The target was a bacterial polymerase beta nucleotidyltransferase domain-containing protein.

Target sequence: MKVKKLTPEIIKEIVKRIVSTSHPEKIILFGSHANGIPSGDSDVDLLVIKRRVGSKIEEYTRIRKSLKGIRIPMDIIVINSKEYDFYSRNWINSVMAEAKERGIILYGD

Starting minibinder sequence: QEELLFSLSSASEKNKKVVRAAFYAASEFVGIKISEEDVEEVAERSASSDSPEEVLDDIVDYIASHFELSDKRFLELILLIRDMRKKLRREQ

Computed backbone of the complex, before any changes:
Amino acid sequence: MKVKKLTPEIIKEIVKRIVSTSHPEKIILFGSHANGIPSGDSDVDLLVIKRRVGSKIEEYTRIRKSLKGIRIPMDIIVINSKEYDFYSRNWINSVMAEAKERGIILYGD
Amino acid sequence: QEELLFSLSSASEKNKKVVRAAFYAASEFVGIKISEEDVEEVAERSASSDSPEEVLDDIVDYIASHFELSDKRFLELILLIRDMRKKLRREQ
């Protein structure tokens, strides 16, 4: 599937693939798209939160494989729940703090 | 005619130059040595790509599949590539 532009339908497909592959607790969209989804070439910034993560690199690779064919630049960050809770509260200006403050929850509570 | 063909060739070479620079910068940042052959293979993908930003994900994928990094270093790589992508968009 070749996709040049982020749409609500493509967001749903991305979420579906990540959930099916990774079984995360939560997925948060942050960055420029979190203030509204502009039509255009903006990056997709995703925080994928799992209760437990063995290897973040292996999990990232599994997720990237499931997203093959979606040709949109994506910054995908895999993090466990404890790290997310700690960094989003204690690391000012981190992407985790940004995601907590201005992110859009795409999946999970 | 030749001016147009030269322009198309220049755009392709510009994309490859961006990808090479990003790949070498990322490899230096994470402290790995990559082969020129692999850098050129990834850079060649950008010649047919709509945007070099898409190929930057290939750099992360290459490093993730060929090298073992700590979780901290890997996060730093992701953030570096994100920063490079944002800079490329501002220059366009």

All structures and binding effects here are model predictions, and experiments might show otherwise.

## S48A+S49V

The first variant replaced two binder serines: Ser48 in helix 2, which had no steady contact with the target, and Ser49 in the following loop, which grazed target Arg71. Binding after S48A+S49V was predicted to be stronger, and the variant became the running best. Neither new residue made a lasting contact, and binder Glu54 lost its salt bridge to target Arg71, so the contacts did not explain the gain.

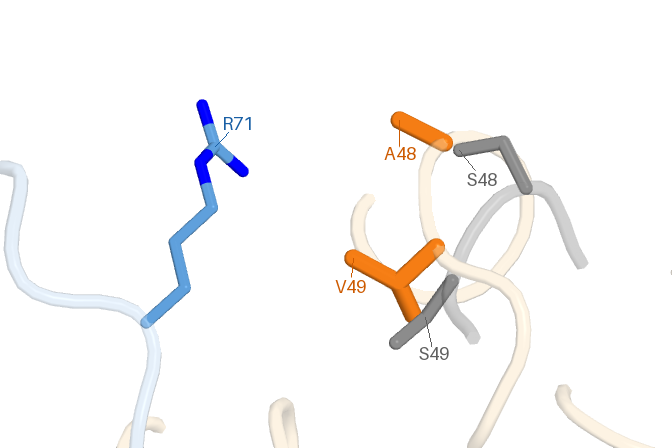
S48A and S49V near target Arg71, with old side chains in gray, new ones in orange and target residues in blue. These views use one predicted model apiece and draw its polar contacts as dashes; the text counts only contacts that most of the models share.

## E53A+R73Q

Binder Glu53, in helix 3, brushed target Pro73, while binder Arg73, in helix 4, had no steady partner. When E53A+R73Q was applied, the modelled interaction weakened, and the pair was dropped. Ala53 rested against target Pro73, but binder Leu75 left target Ile77 and binder Arg82 lost its salt bridge to target Asp75. These indirect losses may have outweighed the new packing.

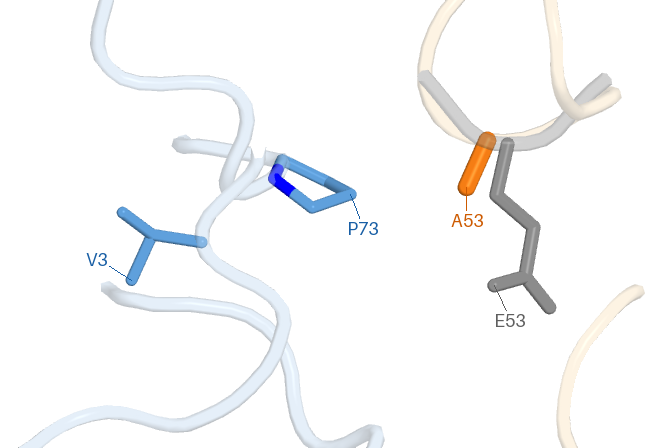
E53A with target Val3 and Pro73.

## L69Q

Binder Leu69, in the loop before helix 4, only skimmed target Ile57. The predicted interaction between the target and the L69Q variant suffered badly, and leucine stayed. No reliable bound arrangement emerged. So light a contact could hardly account for this; perhaps a polar amide was unwelcome there or disturbed the loop.

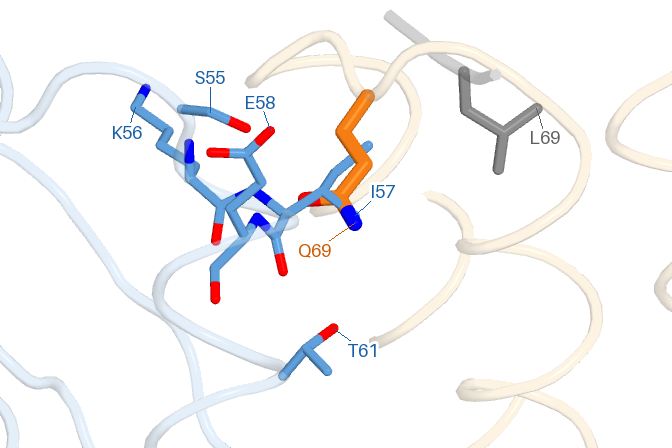
L69Q laid onto the earlier design's pose, with target Ser55, Lys56, Ile57, Glu58 and Thr61.

## A64Q

Binder Ala64, in helix 3, lay just within reach of target Ile57, Tyr60 and Thr61. With A64Q on the binder, computed affinity fell far below that of the running best, and the mutation was discarded. The variant could not be placed on the target with confidence. Where two helices approach closely, there may be room for a methyl group but not for glutamine.

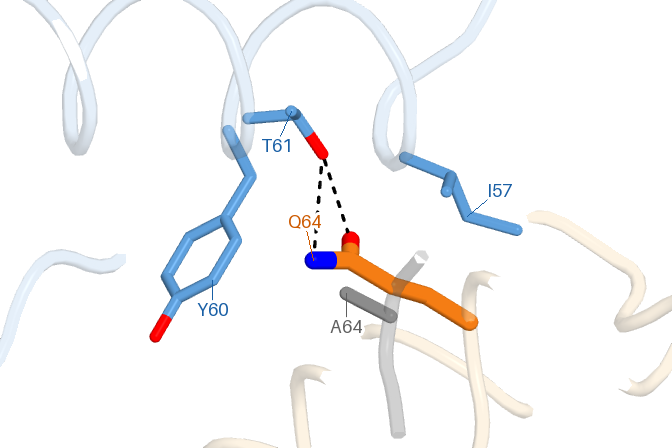
A64Q with target Ile57, Tyr60 and Thr61.

## E54Y

Binder Glu54, in helix 3, now made only glancing contact with target Val3 and Arg71. Introducing E54Y brought an improvement in predicted binding, and it joined the running best. Tyr54 packed against target Val3 and Pro73, and binder Ala64 settled onto target Tyr60. A broad aromatic ring probably covered the nonpolar valine and proline better than a flexible, charged side chain could.

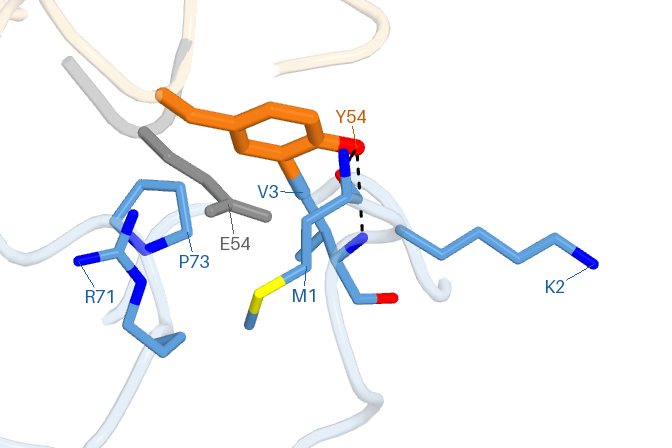
E54Y with target Met1, Lys2, Val3, Arg71 and Pro73.

## I78R+R82F

In binder helix 4, Ile78 packed against target Tyr60 and Ile77, while Arg82 lay against target Asp45 and Asp75, forming a salt bridge with Asp45. Binding after I78R+R82F was predicted to be weaker, and neither mutation was kept.

Arg78 retained the packing, paired with target Asp75 and hydrogen-bonded to the backbone of target Ile76. Phe82 reached target Phe30 and Val95 but also lay against both aspartates. Despite the added contacts, placing a charge on a hydrophobic patch and a ring over carboxylates probably made a poor chemical match.

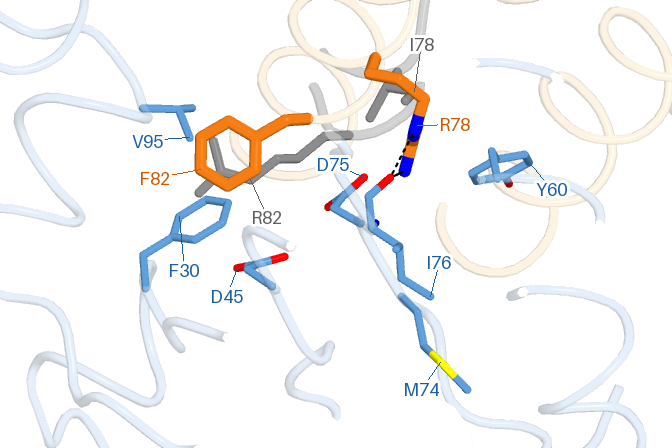
I78R and R82F with target Phe30, Asp45, Tyr60, Asp75, Ile76 and Val95.

## D57I+R82K

Binder Asp57, in helix 3, touched target Pro73 and hydrogen-bonded to the backbone of target Met74, close to the like charge of target Asp75. Binder Arg82 was paired with target Asp45. When D57I+R82K was applied, the modelled interaction weakened sharply, and the running best stood.

Lys82 formed salt bridges with target Asp45 and Asp75, while Ile57 kept the proline contact but lacked the hydrogen bond. Leaving a backbone group unpaired may have been costly, as may exchanging arginine's broad guanidinium for a compact amine; the variant could not separate the two.

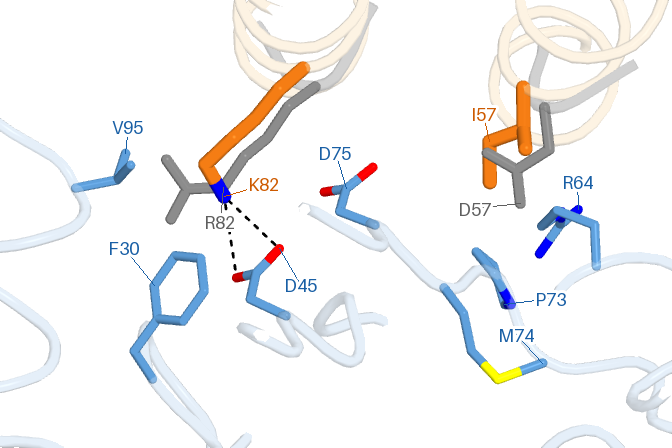
D57I and R82K with target Asp45, Pro73, Met74 and Asp75.

## L75V+R89Q

In binder helix 4, Leu75 leaned on target Ile77. Arg89 touched target Asp41 and Ser42, hydrogen-bonding to the Asp41 backbone and forming a salt bridge with target Asp43. The predicted interaction with the L75V+R89Q variant was essentially unaffected, and the running best was retained.

The shorter Val75 hardly reached target Lys56 and Ile77, and Gln89 hydrogen-bonded to target Asp43. Neighbors may have compensated: binder Leu79 moved onto target Ile77, and binder Lys86 paired with target Asp43 and Asp45.

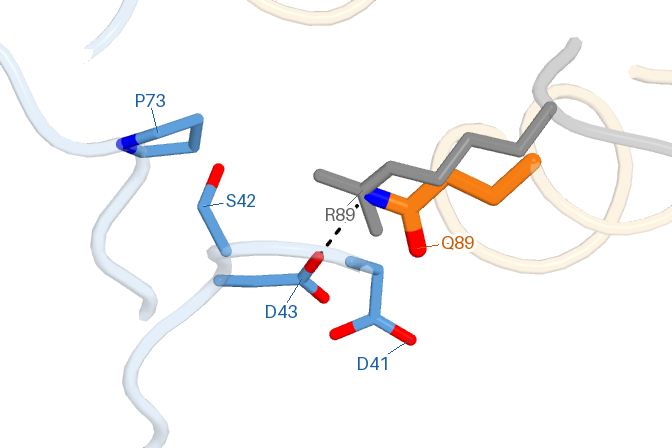
R89Q with target Asp41, Ser42, Asp43 and Pro73.

## D61A+R89Y

Binder Asp61, in helix 3, hydrogen-bonded to target Tyr60 and formed a salt bridge with target Arg64, while binder Arg89 engaged the target loop from Asp41 to Asp43. With D61A+R89Y on the binder, computed affinity decreased greatly relative to the running best, and both were discarded.

Ala61 made no steady contact, and Tyr89 lay along the loop without arginine's polar bonds. Binder Asp57 took up target Arg64 but gave up the target Met74 backbone. Since the preceding variant had tolerated losing Arg89, suspicion fell on D61A, though tyrosine could have carried its own cost.

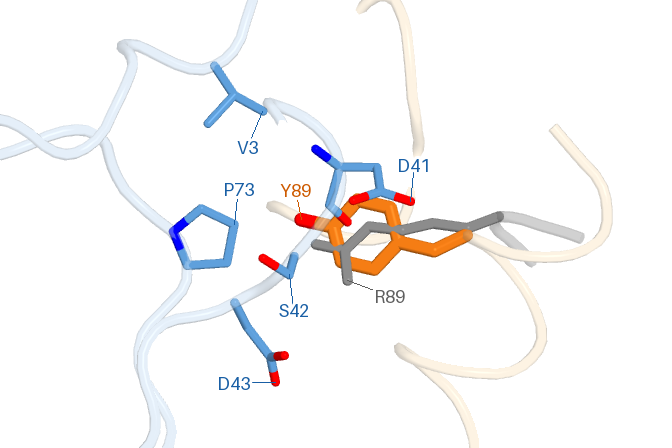
R89Y with target Val3, Asp41, Ser42, Asp43 and Pro73.

## I78L+R85E

Binder Ile78 sat on target Tyr60 and Ile77. Two turns along helix 4, binder Arg85 touched target Pro73 and bridged target Asp43 and Asp75. Introducing I78L+R85E brought a steep decline in predicted binding, and the pair was dropped. No dependable model of the complex resulted. A glutamate between two aspartates would be expected to turn attraction into repulsion, although leucine's different branching may also have mattered.

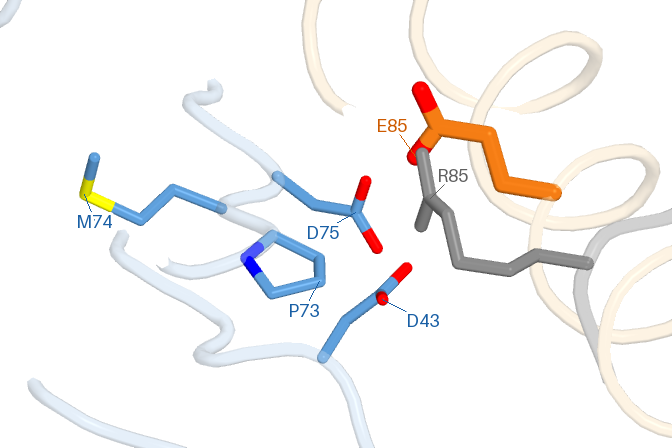
R85E with target Asp43, Pro73, Met74 and Asp75.

## L69A+R85L

This variant shortened binder Leu69, at the fringe of target Ile57, and replaced binder Arg85, the partner of target Asp43 and Asp75. Binding after L69A+R85L was predicted to be much weaker, leaving the running best unchanged. The binder's placement was again uncertain. Leucine could not offset the aspartates' charge, a plausible cause, but this variant alone could not exclude L69A.

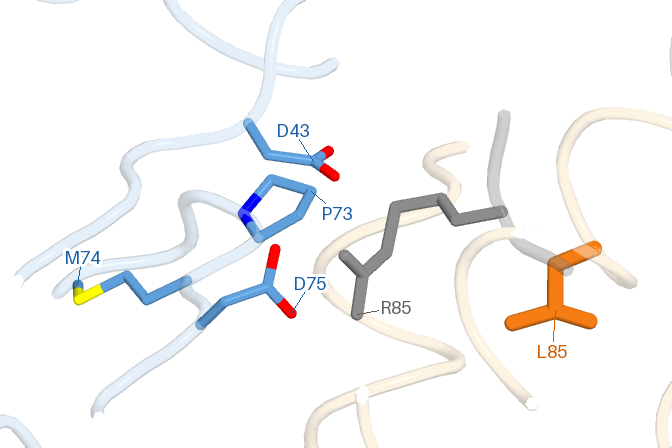
R85L laid onto the earlier design's pose, with target Asp43, Pro73, Met74 and Asp75.

## L69R

Binder Leu69, with its faint contact to target Ile57, was next exchanged for arginine. When L69R was applied, the modelled interaction weakened greatly, and leucine was again retained. As with glutamine, no credible binding arrangement was found, suggesting that this loop position accommodated long polar side chains poorly.

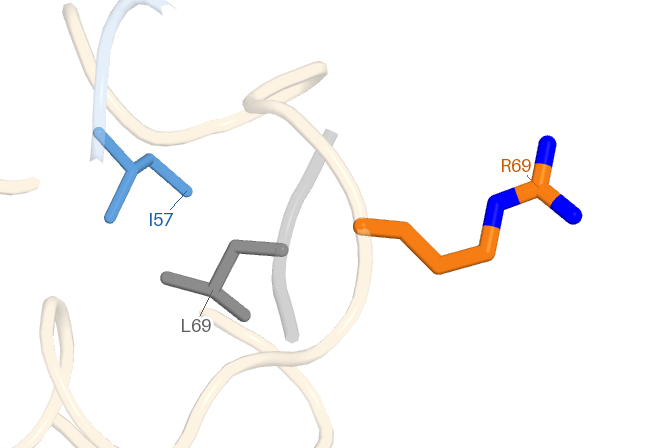
L69R laid onto the earlier design's pose, with target Ile57.

## D57N+L75F

Binder Asp57 held the backbone of target Met74 at the price of sitting near target Asp75, and binder Leu75 packed only against target Ile77. The predicted interaction with the D57N+L75F variant benefited, and both mutations entered the running best.

Asn57 preserved the backbone hydrogen bond without the negative charge. Phe75 spread across target Ile77, Trp91, Val95 and Met96, a hydrophobic patch that leucine had not spanned. Relieved repulsion and fuller burial were both plausible contributors, and neither was tested alone.

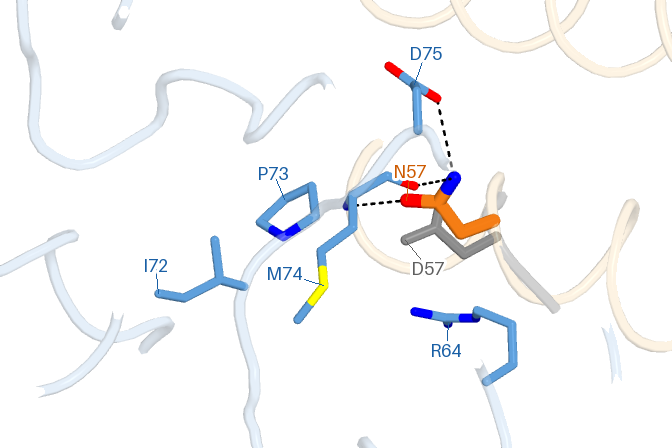
D57N with target Arg64, Ile72, Pro73, Met74 and Asp75.

## I78N

Binder Ile78 lay against target Tyr60 and Ile77. With I78N on the binder, computed affinity dropped far below that of the running best, and isoleucine stayed. Asn78 only grazed target Tyr60, Ile76 and Ile77, and binder Phe75 lost target Val95. A short amide probably left this nonpolar site underfilled and was costly to strip of water.

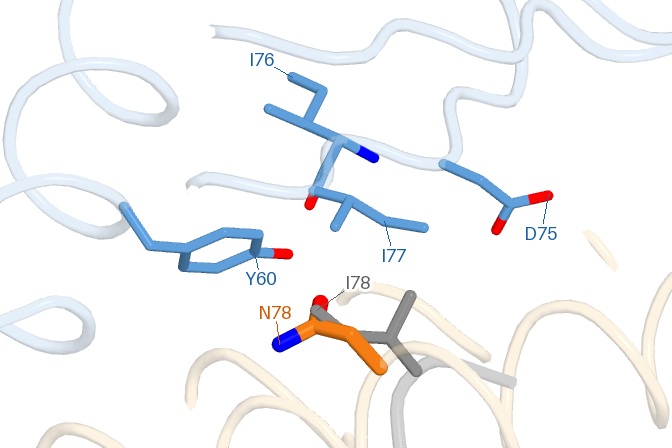
I78N with target Tyr60, Asp75, Ile76 and Ile77.

## L69A

Binder Leu69, still just touching target Ile57, was now shortened on its own. Introducing L69A brought no appreciable shift in predicted binding, and it was not adopted. Ala69 kept the same light contact. Leucine's bulk thus seemed dispensable, and the trouble with glutamine and arginine more likely lay in what they added. The result also pointed to R85L as the harmful half of L69A+R85L, although the running best had changed in between.

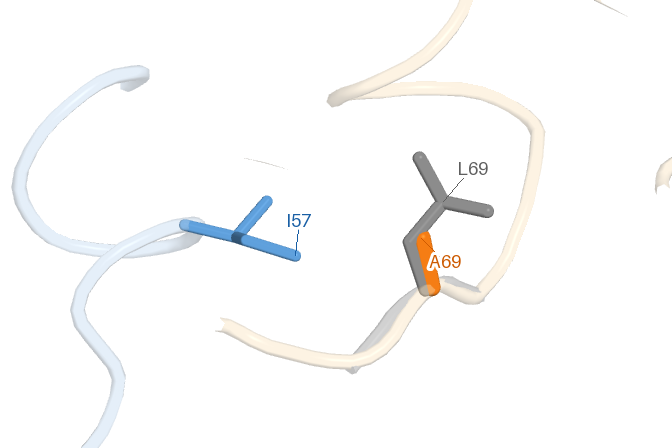
L69A with target Ile57.

## D61E+F74Y

Binder Asp61 linked target Tyr60 and Arg64, and binder Phe74, in helix 4, packed against target Ile57 and Tyr60. Binding after D61E+F74Y was predicted to be far weaker, and neither was kept. Conservative as both mutations were, the complex could not be modelled with confidence. An extra methylene may have misplaced the carboxylate, or an added hydroxyl may have been buried without a partner.

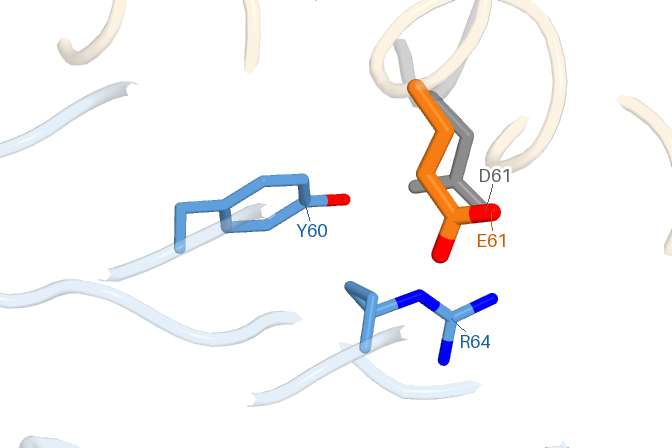
D61E laid onto the earlier design's pose, with target Tyr60 and Arg64.

## S51D+E53S

Neither binder Ser51, in the loop before helix 3, nor binder Glu53 had a steady target contact. When S51D+E53S was applied, the modelled interaction persisted about unchanged, and the running best stood. Both new residues also stayed clear of the target, which probably explained their tolerance. A new salt bridge between binder Arg89 and target Asp41 brought no evident benefit.

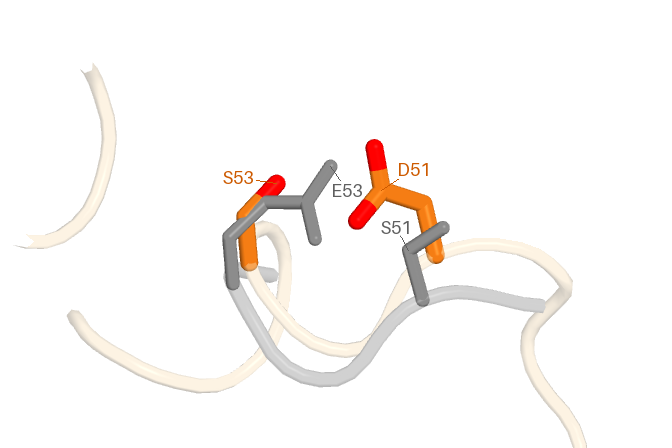
S51D and E53S, with no target residue close enough to be drawn.

## A64M+F74I

Binder Ala64 and Phe74 both packed against target Tyr60, and Phe74 also met target Ile57. The predicted interaction with the A64M+F74I variant suffered severely, and the pair was discarded. No trustworthy bound structure emerged. Methionine may have crowded position 64, as glutamine appeared to, while isoleucine may have been a poor substitute for the flat ring.

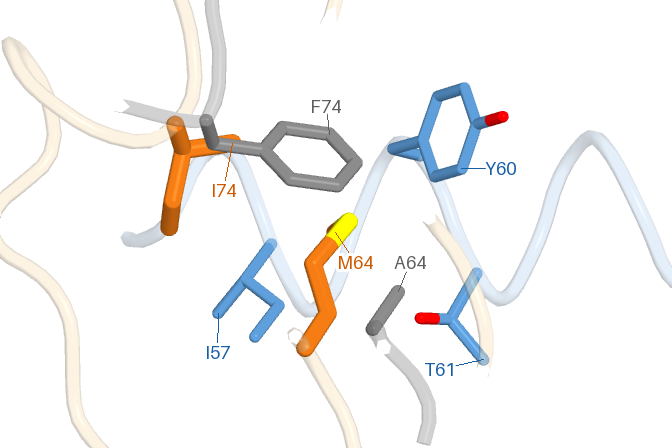
A64M and F74I with target Ile57, Tyr60 and Thr61.

## Y54H+R89E

Binder Tyr54 now packed against target Val3, Asp41 and Pro73 and hydrogen-bonded to Asp41. Binder Arg89 held the backbone of that same aspartate and paired with target Asp43. With Y54H+R89E on the binder, computed affinity decreased markedly relative to the running best, and both were dropped.

His54 kept target Asp41 and Pro73 but lost Val3, Glu89 put a negative charge beside target Asp43, and binder Phe75 slipped off target Trp91 and Val95. Repulsion and reduced nonpolar packing could each have contributed.

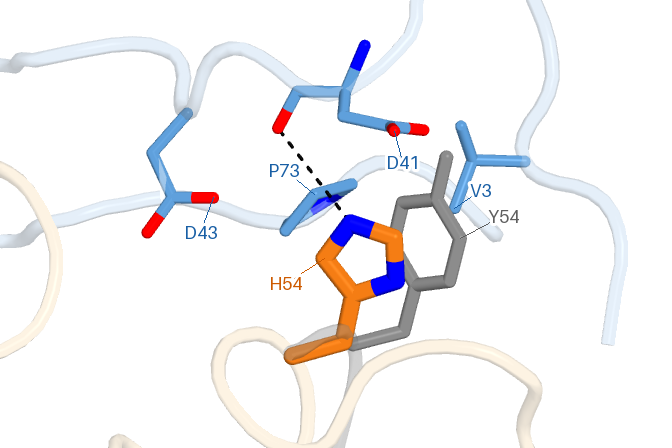
Y54H with target Val3, Asp41, Asp43 and Pro73.

## What the target wants from a binder

The best design overall carried S48A+S49V+E54Y+D57N+L75F. It was predicted to bind far better than the starting design, with a confidently modelled interface.

Final sequence: QEELLFSLSSASEKNKKVVRAAFYAASEFVGIKISEEDVEEVAERSAAVDSPEYVLNDIVDYIASHFELSDKRFFELILLIRDMRKKLRREQ

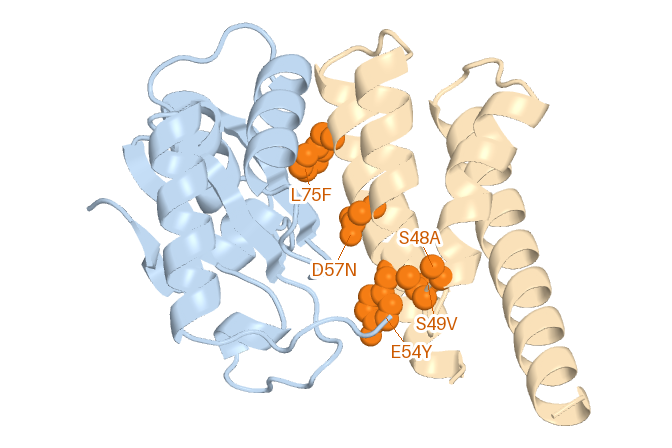
The whole final complex, with the target in pale blue, the binder in pale orange and side chains that differ from the start as orange spheres.

The predictions favored an interface carried by binder helices 3 and 4, with a closely fitted hydrophobic center. Binder Phe74 and Ile78 covered target Ile57, Tyr60 and Ile77, with Val60 and a small Ala64 also against target Tyr60. Binder Phe75, supported by Leu79, extended the packing toward target Trp91, Val95 and Met96. At the edge, tyrosine at binder position 54 suited target Val3 and Pro73.

Around this center, the predictions favored complementary polar groups: binder Arg82 and Arg85 facing target Asp43, Asp45 and Asp75, and binder Asp61 facing target Tyr60 and Arg64. Binder position 57 appeared to suit a neutral side chain able to hydrogen-bond to the target Met74 backbone. Arg89 seemed more replaceable, since a variant with glutamine held level.

The predictions argued against enlarging binder Ala64, making position 78 polar or putting long polar side chains at position 69. Variants that placed acidic or hydrophobic residues against the target's aspartate cluster, or altered binder Asp61 or Phe74, also fared poorly, though that evidence came from paired mutations.